Side-chain replacements in a minibinder against a polyhydroxyalkanoic acid system protein

A binder for this site on the polyhydroxyalkanoic acid system protein from Burkholderiales had to reconcile two kinds of chemistry. Leucine, isoleucine and aromatic side chains offered a surface to bury, while nearby arginines, a glutamate and serines needed polar partners or continued access to water. The candidate was a helical minibinder of 64 residues. All structures were computed, and every judgement of binding was inferred from them without measurement.

Target sequence: MADIRIARAHGLPVSRAKAAAQAAAEDLAREYALTSHWKGNTLHFQRGGVRGWIEVSPSQIALEIHLGFLLKAFKNSIEQSIGRRLEEVLAQNK

Starting binder sequence: DPEEDLDDLEVTLRVLKALRRNHRRDPGIGRSIRKEARALKRFASKVPSERARYLKREFEKLLR

A model of the two together, with the target as the first chain:
């Protein structure tokens, strides 16, 4: 079971939601040293003890993150930060 | 695998930095970050490589 699961409705065409997710992923890859790749409408990311995915569907963006041992104690803080960031990204792209 | 361990440390370092920025007004999170940084500094000190020395210094910065 994922350590963090978030889903948020978006009001965007899927192509625009994917572009927003790609831009956010590039920022995250630089900030967190993660690698990522798209498989269809799902962006997969991993490095070290962190892995997960962001799925862009017609109605929502959903994500799941698995945290390694070193980050388990920070799960709630990480989830809070990611939730705020996702809401900001969606607001900026409406 | 030593490279996988160092990848773990680097991602953890970057997450801890972001959490410190995003939760500046939460002393509990700050204390938890410093506790983790102390442990990871000790771990990095045991690995004889330039990458490990770099990570050790970065964890030391979190202790301030």
């Amino acid at each position: 079971m994922a350590d963090i699961r978030i889903a948020r409705a978006h009001g965007l065409p899927v192509s625009r939601a994917k572009a927003a997710a790609q831009a956010a992923a590039e920022d995250l890859a630089r900030e967190y040293a993660l690698t990522s790749h798209w498989k269809g409408n799902t962006l997969h990311f991993q490095r070290g003890g962190v892995r997960g995915w962001i799925e862009v569907s017609p109605s929502q963006i959903a994500l799941e993150i698995h945290l390694g041992f070193l980050l388990k104690a920070f799960k709630n803080s990480i989830e809070q930060s990611i939730g705020r960031r996702l809401e900001e990204v969606l607001a900026q792209n409406k | 695998d030593p490279e996988e361990d160092l990848d773990d440390l680097e991602v953890t370092l970057r997450v801890l930095k972001a959490l410190r920025r995003n939760h500046r007004r939460d002393p509990g999170i700050g204390r938890s970050i410093r506790k983790e940084a102390r442990a990871l500094k000790r771990f990095a000190s045991k690995v004889p490589s330039e990458r490990a020395r770099y990570l050790k210094r970065e964890f030391e910065k979190l202790l301030r």

In the starting model, the binder's first helix supplied most of the interface. Its V11, T12, V15, L16, A18 and L19 lay along a patch that included target Y32, L34, V50, L70, L71, F74 and I78. Binder D7 and E10 paired with target R47, and binder R21 with target E31, while the second helix added contacts with target F74 and L70. Each step changed the working design, meaning the best design up to that point, and was compared with it. All replacements were made in the binder.

Step 1. V15Y was expected to weaken the complex greatly. The valine, in the middle of the first helix, had rested against target Y32, L71 and I78, and with tyrosine no reliable bound arrangement emerged. The large phenolic ring probably could not fit among these side chains. Valine was retained.

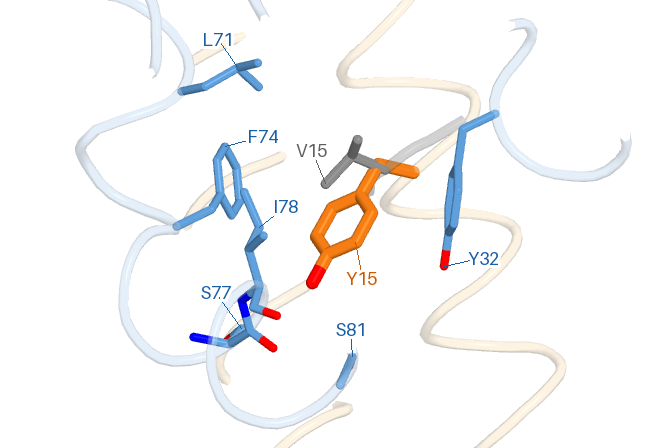
Binder V15Y is shown near target Y32, L71, F74, S77, I78 and S81, with the old side chain gray, the new one orange and target residues blue. Only one of the repeated predictions is pictured each time, with dashes for its possible hydrogen bonds; the text goes by what most predictions agree on, which may be fewer bonds.

Step 2. Predicted affinity after V15A stood below that of the working design, which was kept. Alanine still met target Y32 and L71 but no longer reached I78, and binder R14 lost its hydrogen bond to the backbone of target E31. Together with the tyrosine result, this suggested a space of limited size that valine filled and alanine left partly empty.

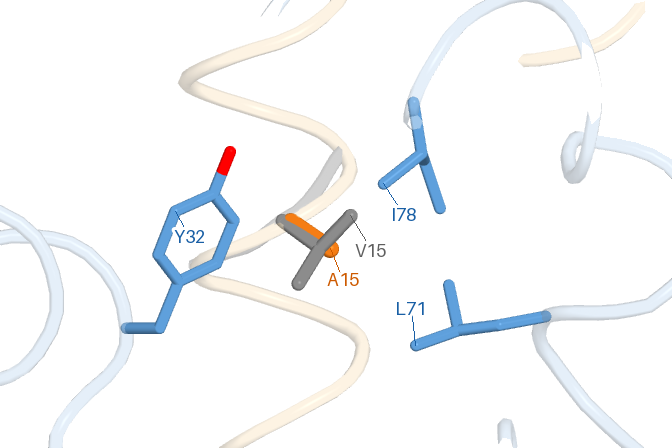
Binder V15A is shown with target Y32, L71 and I78.

Step 3. D8S was expected to improve binding, and it entered the working design. Near the start of the first helix, the aspartate had touched target G48 and L70 and hydrogen-bonded to the backbone of G49. Serine kept the contact with G48 and bonded to that residue's backbone instead. A small, neutral hydroxyl may have suited this glycine loop better than a carboxylate, which is costly to remove from water.

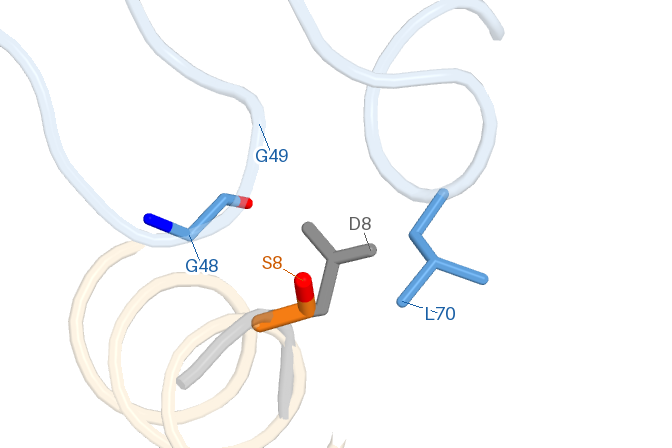
Binder D8S is shown beside target G48, G49 and L70.

Step 4. In the presence of R14K and L40H, modelled binding appeared sharply diminished. R14 in the first helix had hydrogen-bonded to the backbone of target R30 and E31 and lain against Y32 and A33, while L40 in the second helix had touched target L70. The variant could not be placed on the target with confidence and was discarded. Lysine lacks arginine's flat array of hydrogen-bond donors, and histidine is more polar than leucine, so either or both could have been responsible.

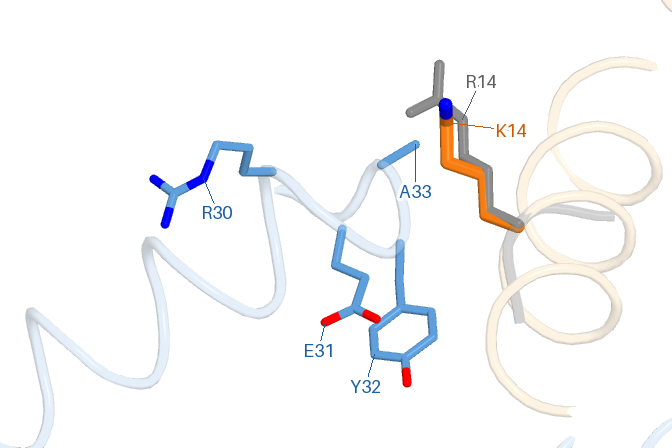
Binder R14K is shown with target R30, E31, Y32 and A33.

Step 5. The variant carrying L19I and R51L was predicted to perform far worse than the working design and was dropped. Late in the first helix, leucine 19 had contacted target F74, S77 and I78, whereas isoleucine missed I78. In the third helix, leucine 51 removed a positive charge near target R47 but made no lasting contact. Binder T12 also lost target L70, and binder R14 its bond to target E31. Isoleucine's earlier branching may have disturbed the seating of the helix, although the two replacements were not separated.

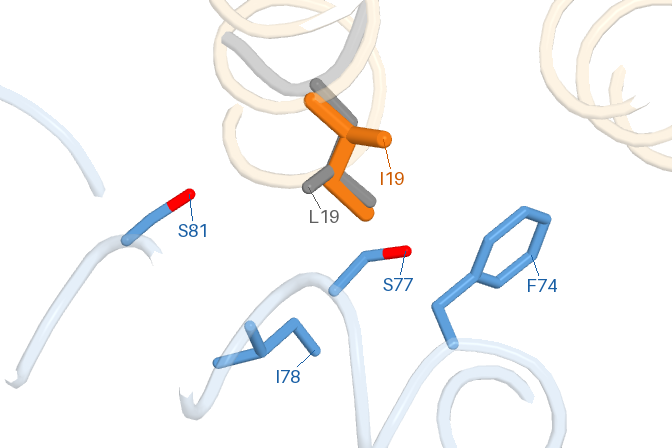
Binder L19I is shown among target F74, S77, I78 and S81.

Step 6. R14E was expected to weaken the complex, so arginine stayed. Glutamate retained contact with target Y32 but lost A33 and the hydrogen bonds to the backbone of R30 and E31. A carboxylate cannot donate hydrogen bonds to backbone carbonyls, which offered a likely explanation.

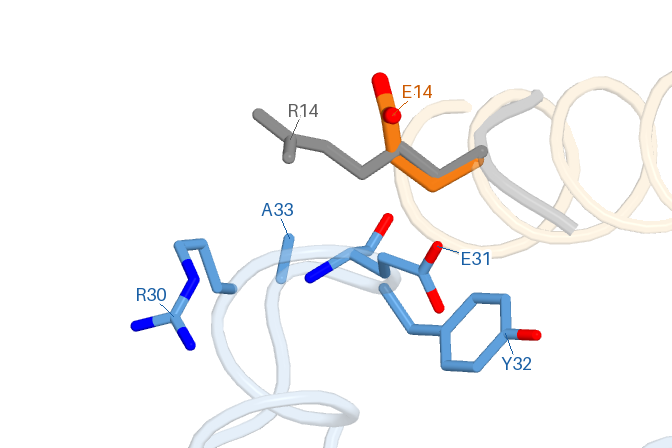
Binder R14E is shown with target R30, E31, Y32 and A33.

Step 7. Computed affinity after L40F fell below that of the working design, and the replacement was rejected. Phenylalanine met target L70 just as leucine had, but binder T12 lost its own contact with L70. The larger ring may have crowded a surface that the first two helices shared.

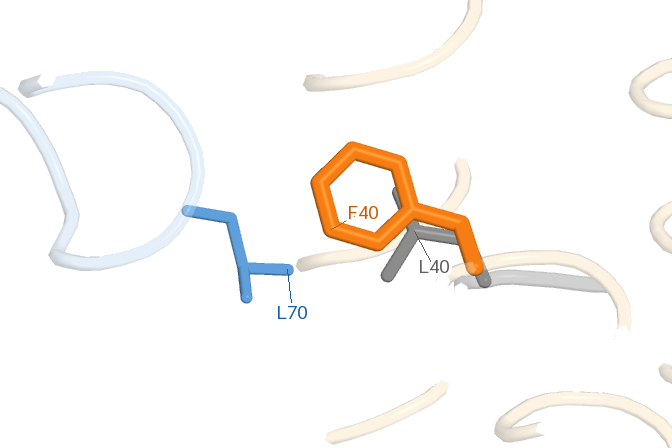
Binder L40F is shown beside target L70.

Step 8. L40I was expected to leave binding essentially as it was. Isoleucine preserved the contact with target L70, suggesting that this position accepted an aliphatic side chain of leucine's size with either branching pattern. The working design kept leucine.

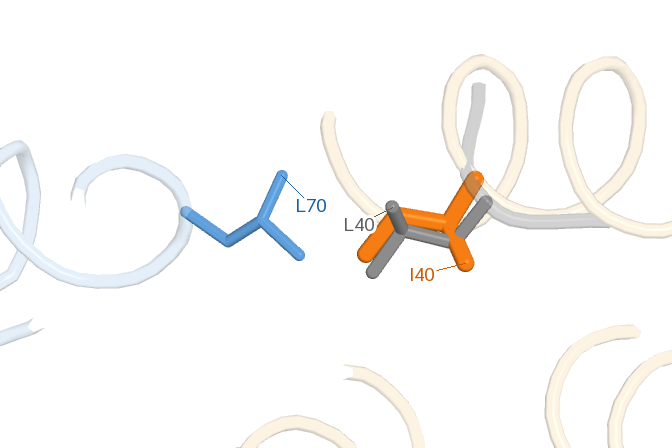
Binder L40I is shown beside target L70.

Step 9. With H23F, predicted binding appeared enhanced, and the replacement was carried forward. In the loop after the first helix, histidine had been touching only target S77 in the working design. Phenylalanine reached S77, Q80 and R84, and neighbouring binder N22 gained a hydrogen bond to target S81. The gain plausibly came from broader packing, since even glutamine and arginine offer nonpolar stretches on which a ring can lie.

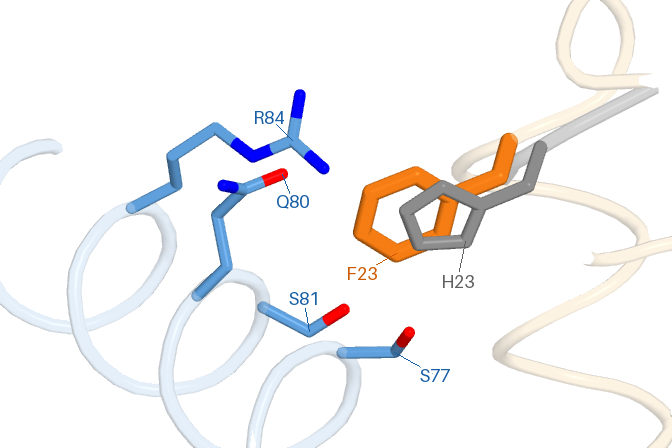
Binder H23F is shown with target S77, Q80, S81 and R84.

Step 10. The variant combining L9Y and N22E was predicted to outperform the working design and took its place. Early in the first helix, leucine 9 had only grazed target L70, whereas tyrosine packed against it. At the far end, glutamate 22 kept asparagine's hydrogen bond to target S81, pressed against that residue and added a salt bridge to R84. Binder S8 lost its bond to the backbone of target G48. Both added packing and charge pairing could have helped, but neither was tested alone.

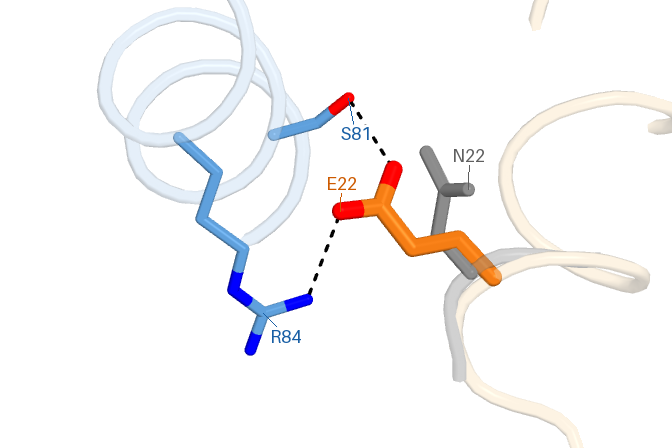
Binder N22E is shown with target S81 and R84.

Step 11. E22Q and R51F together were expected to weaken the complex and were not adopted. Glutamine kept the hydrogen bond to target S81 but lost the packing there and the salt bridge to R84. Phenylalanine 51 removed one charge near target R47 without finding a stable contact, while binder R14 now lay near that same arginine. The loss of negative charge at position 22 may have contributed, but so may the loss of arginine 51.

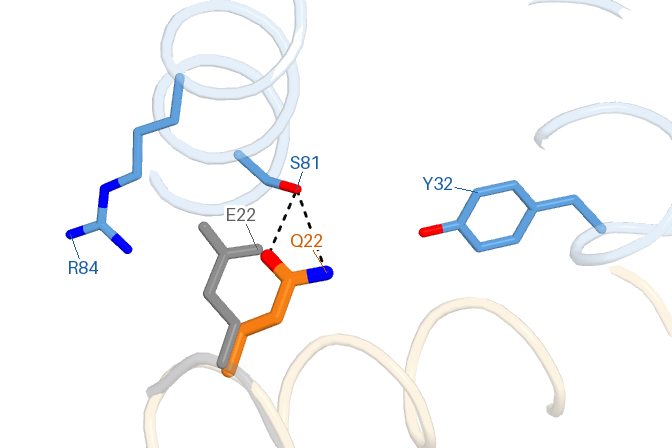
Binder E22Q is shown with target Y32, S81 and R84.

Step 12. Predicted affinity after V11M stood below that of the working design, so valine remained. This first-helix residue had nestled against target L34, R47 and V50, and methionine exchanged R47 for Y32. Binder D7, S8 and R14 also lost their packing against target R47, G48 and A33, respectively. The longer side chain probably displaced this part of the helix at its neighbours' expense.

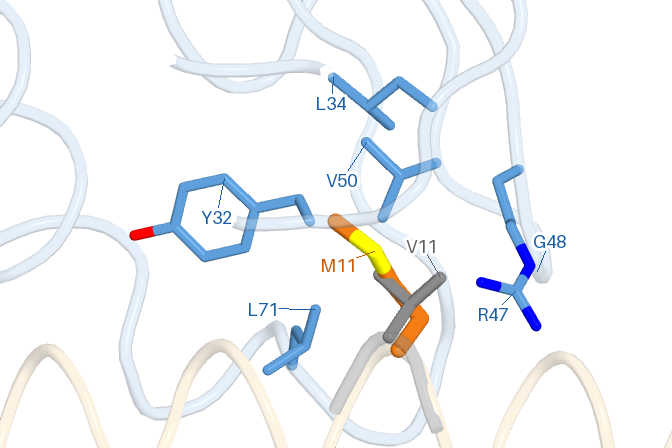
Binder V11M is shown among target Y32, L34, R47, G48, V50 and L71.

Step 13. R14W was expected to weaken binding and was set aside. By this stage arginine held one backbone hydrogen bond, to target R30, and lay against Y32 and A33. Tryptophan, like glutamate earlier, kept only Y32. Aromatic bulk seemed a poor substitute for arginine's reach and hydrogen-bonding geometry.

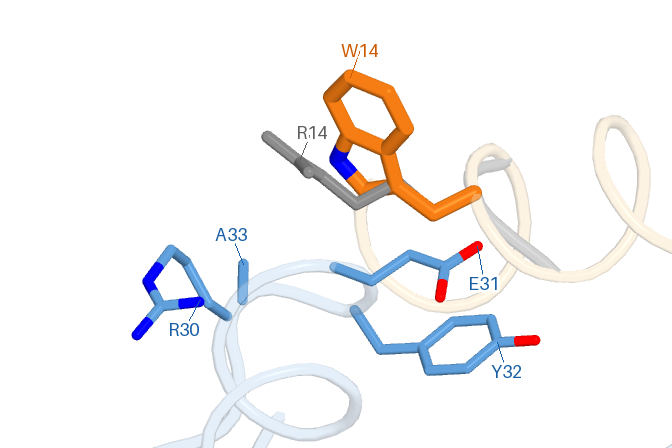
Binder R14W is shown with target R30, E31, Y32 and A33.

Step 14. In the presence of V11P and I33L, modelled binding appeared greatly diminished, and the pair was discarded. V11 had contacted target L34, R47 and V50, and I33 in the second helix had contacted target F74. The variant yielded no dependable model of the complex. Proline lacks the amide hydrogen that a helix needs and was the likelier cause, though a contribution from I33L could not be excluded.

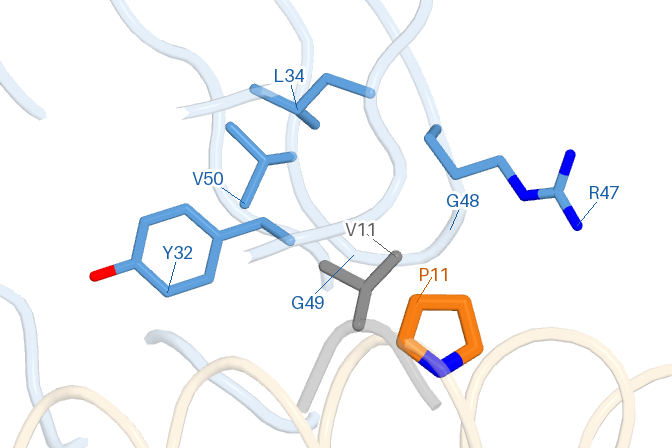
Binder V11P is shown near target Y32, L34, R47, G48, G49 and V50.

Step 15. The E22D variant was predicted to perform on par with the working design, which kept glutamate. Aspartate maintained the hydrogen bond to target S81 but not the packing or the salt bridge to R84. Binder F23 also lost target R84, and binder I33 lost target F74. These losses did not explain the level outcome, which suggested that a direct salt bridge was dispensable, at least while a negative charge remained.

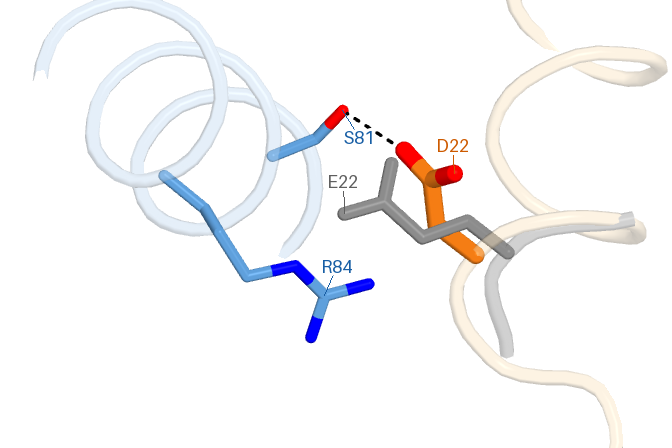
Binder E22D is shown with target S81 and R84.

Step 16. E10D was expected to leave the strength of the complex about unchanged, and glutamate was retained. In the first helix, aspartate preserved the salt bridge to target R47 and added packing against it, while binder R14 came near that like-charged residue. Either acid appeared able to supply the pairing.

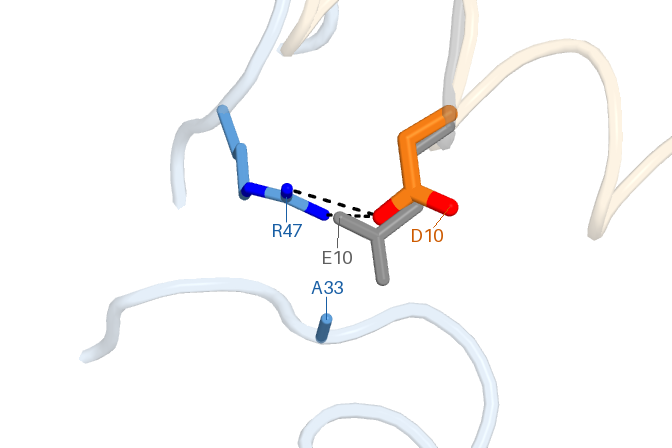
Binder E10D is shown with target A33 and R47.

The best design overall was the one reached in step 10, carrying D8S, L9Y, N22E and H23F. It had a confidently modelled interface and was predicted to bind far better than the starting design.

Final binder sequence: DPEEDLDSYEVTLRVLKALRREFRRDPGIGRSIRKEARALKRFASKVPSERARYLKREFEKLLR

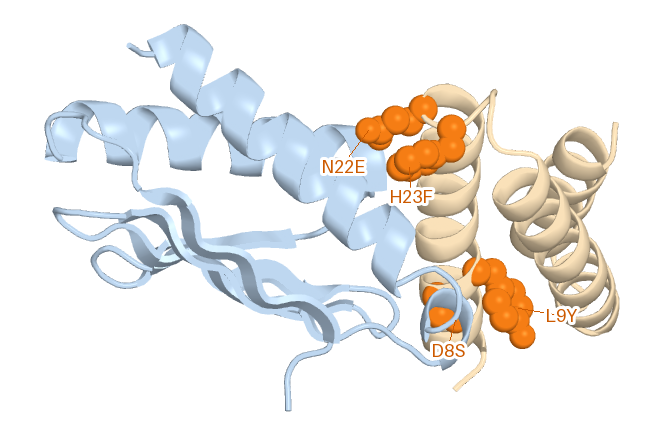
The whole final complex is shown with the target pale blue, the binder pale orange and the side chains that differ from the start as orange spheres.

Taken together, the predictions favored a closely fitted nonpolar core on the first helix: valine at binder position 11 against target L34, R47 and V50, and valine at 15 against target Y32, L71 and I78. Binder L19 extended this core to target F74, although its replacement was tested only in a pair. Position 14 favored arginine, which bonded to the target backbone at R30, and position 40 favored leucine or isoleucine against target L70.

The predicted gains lay at the ends of that helix, with serine at binder position 8 beside target G48, phenylalanine at 23 over target S77, Q80 and R84, and, jointly, tyrosine at 9 and glutamate at 22. Either acid served at 22 near target S81 and at 10 opposite target R47. The models argued against bulkier residues at 11, 15 and 40, alanine at 15, and glutamate or tryptophan at 14. They also gave reason, from paired replacements only, to be wary of proline within the binding helix and of hydrophobic residues at 51.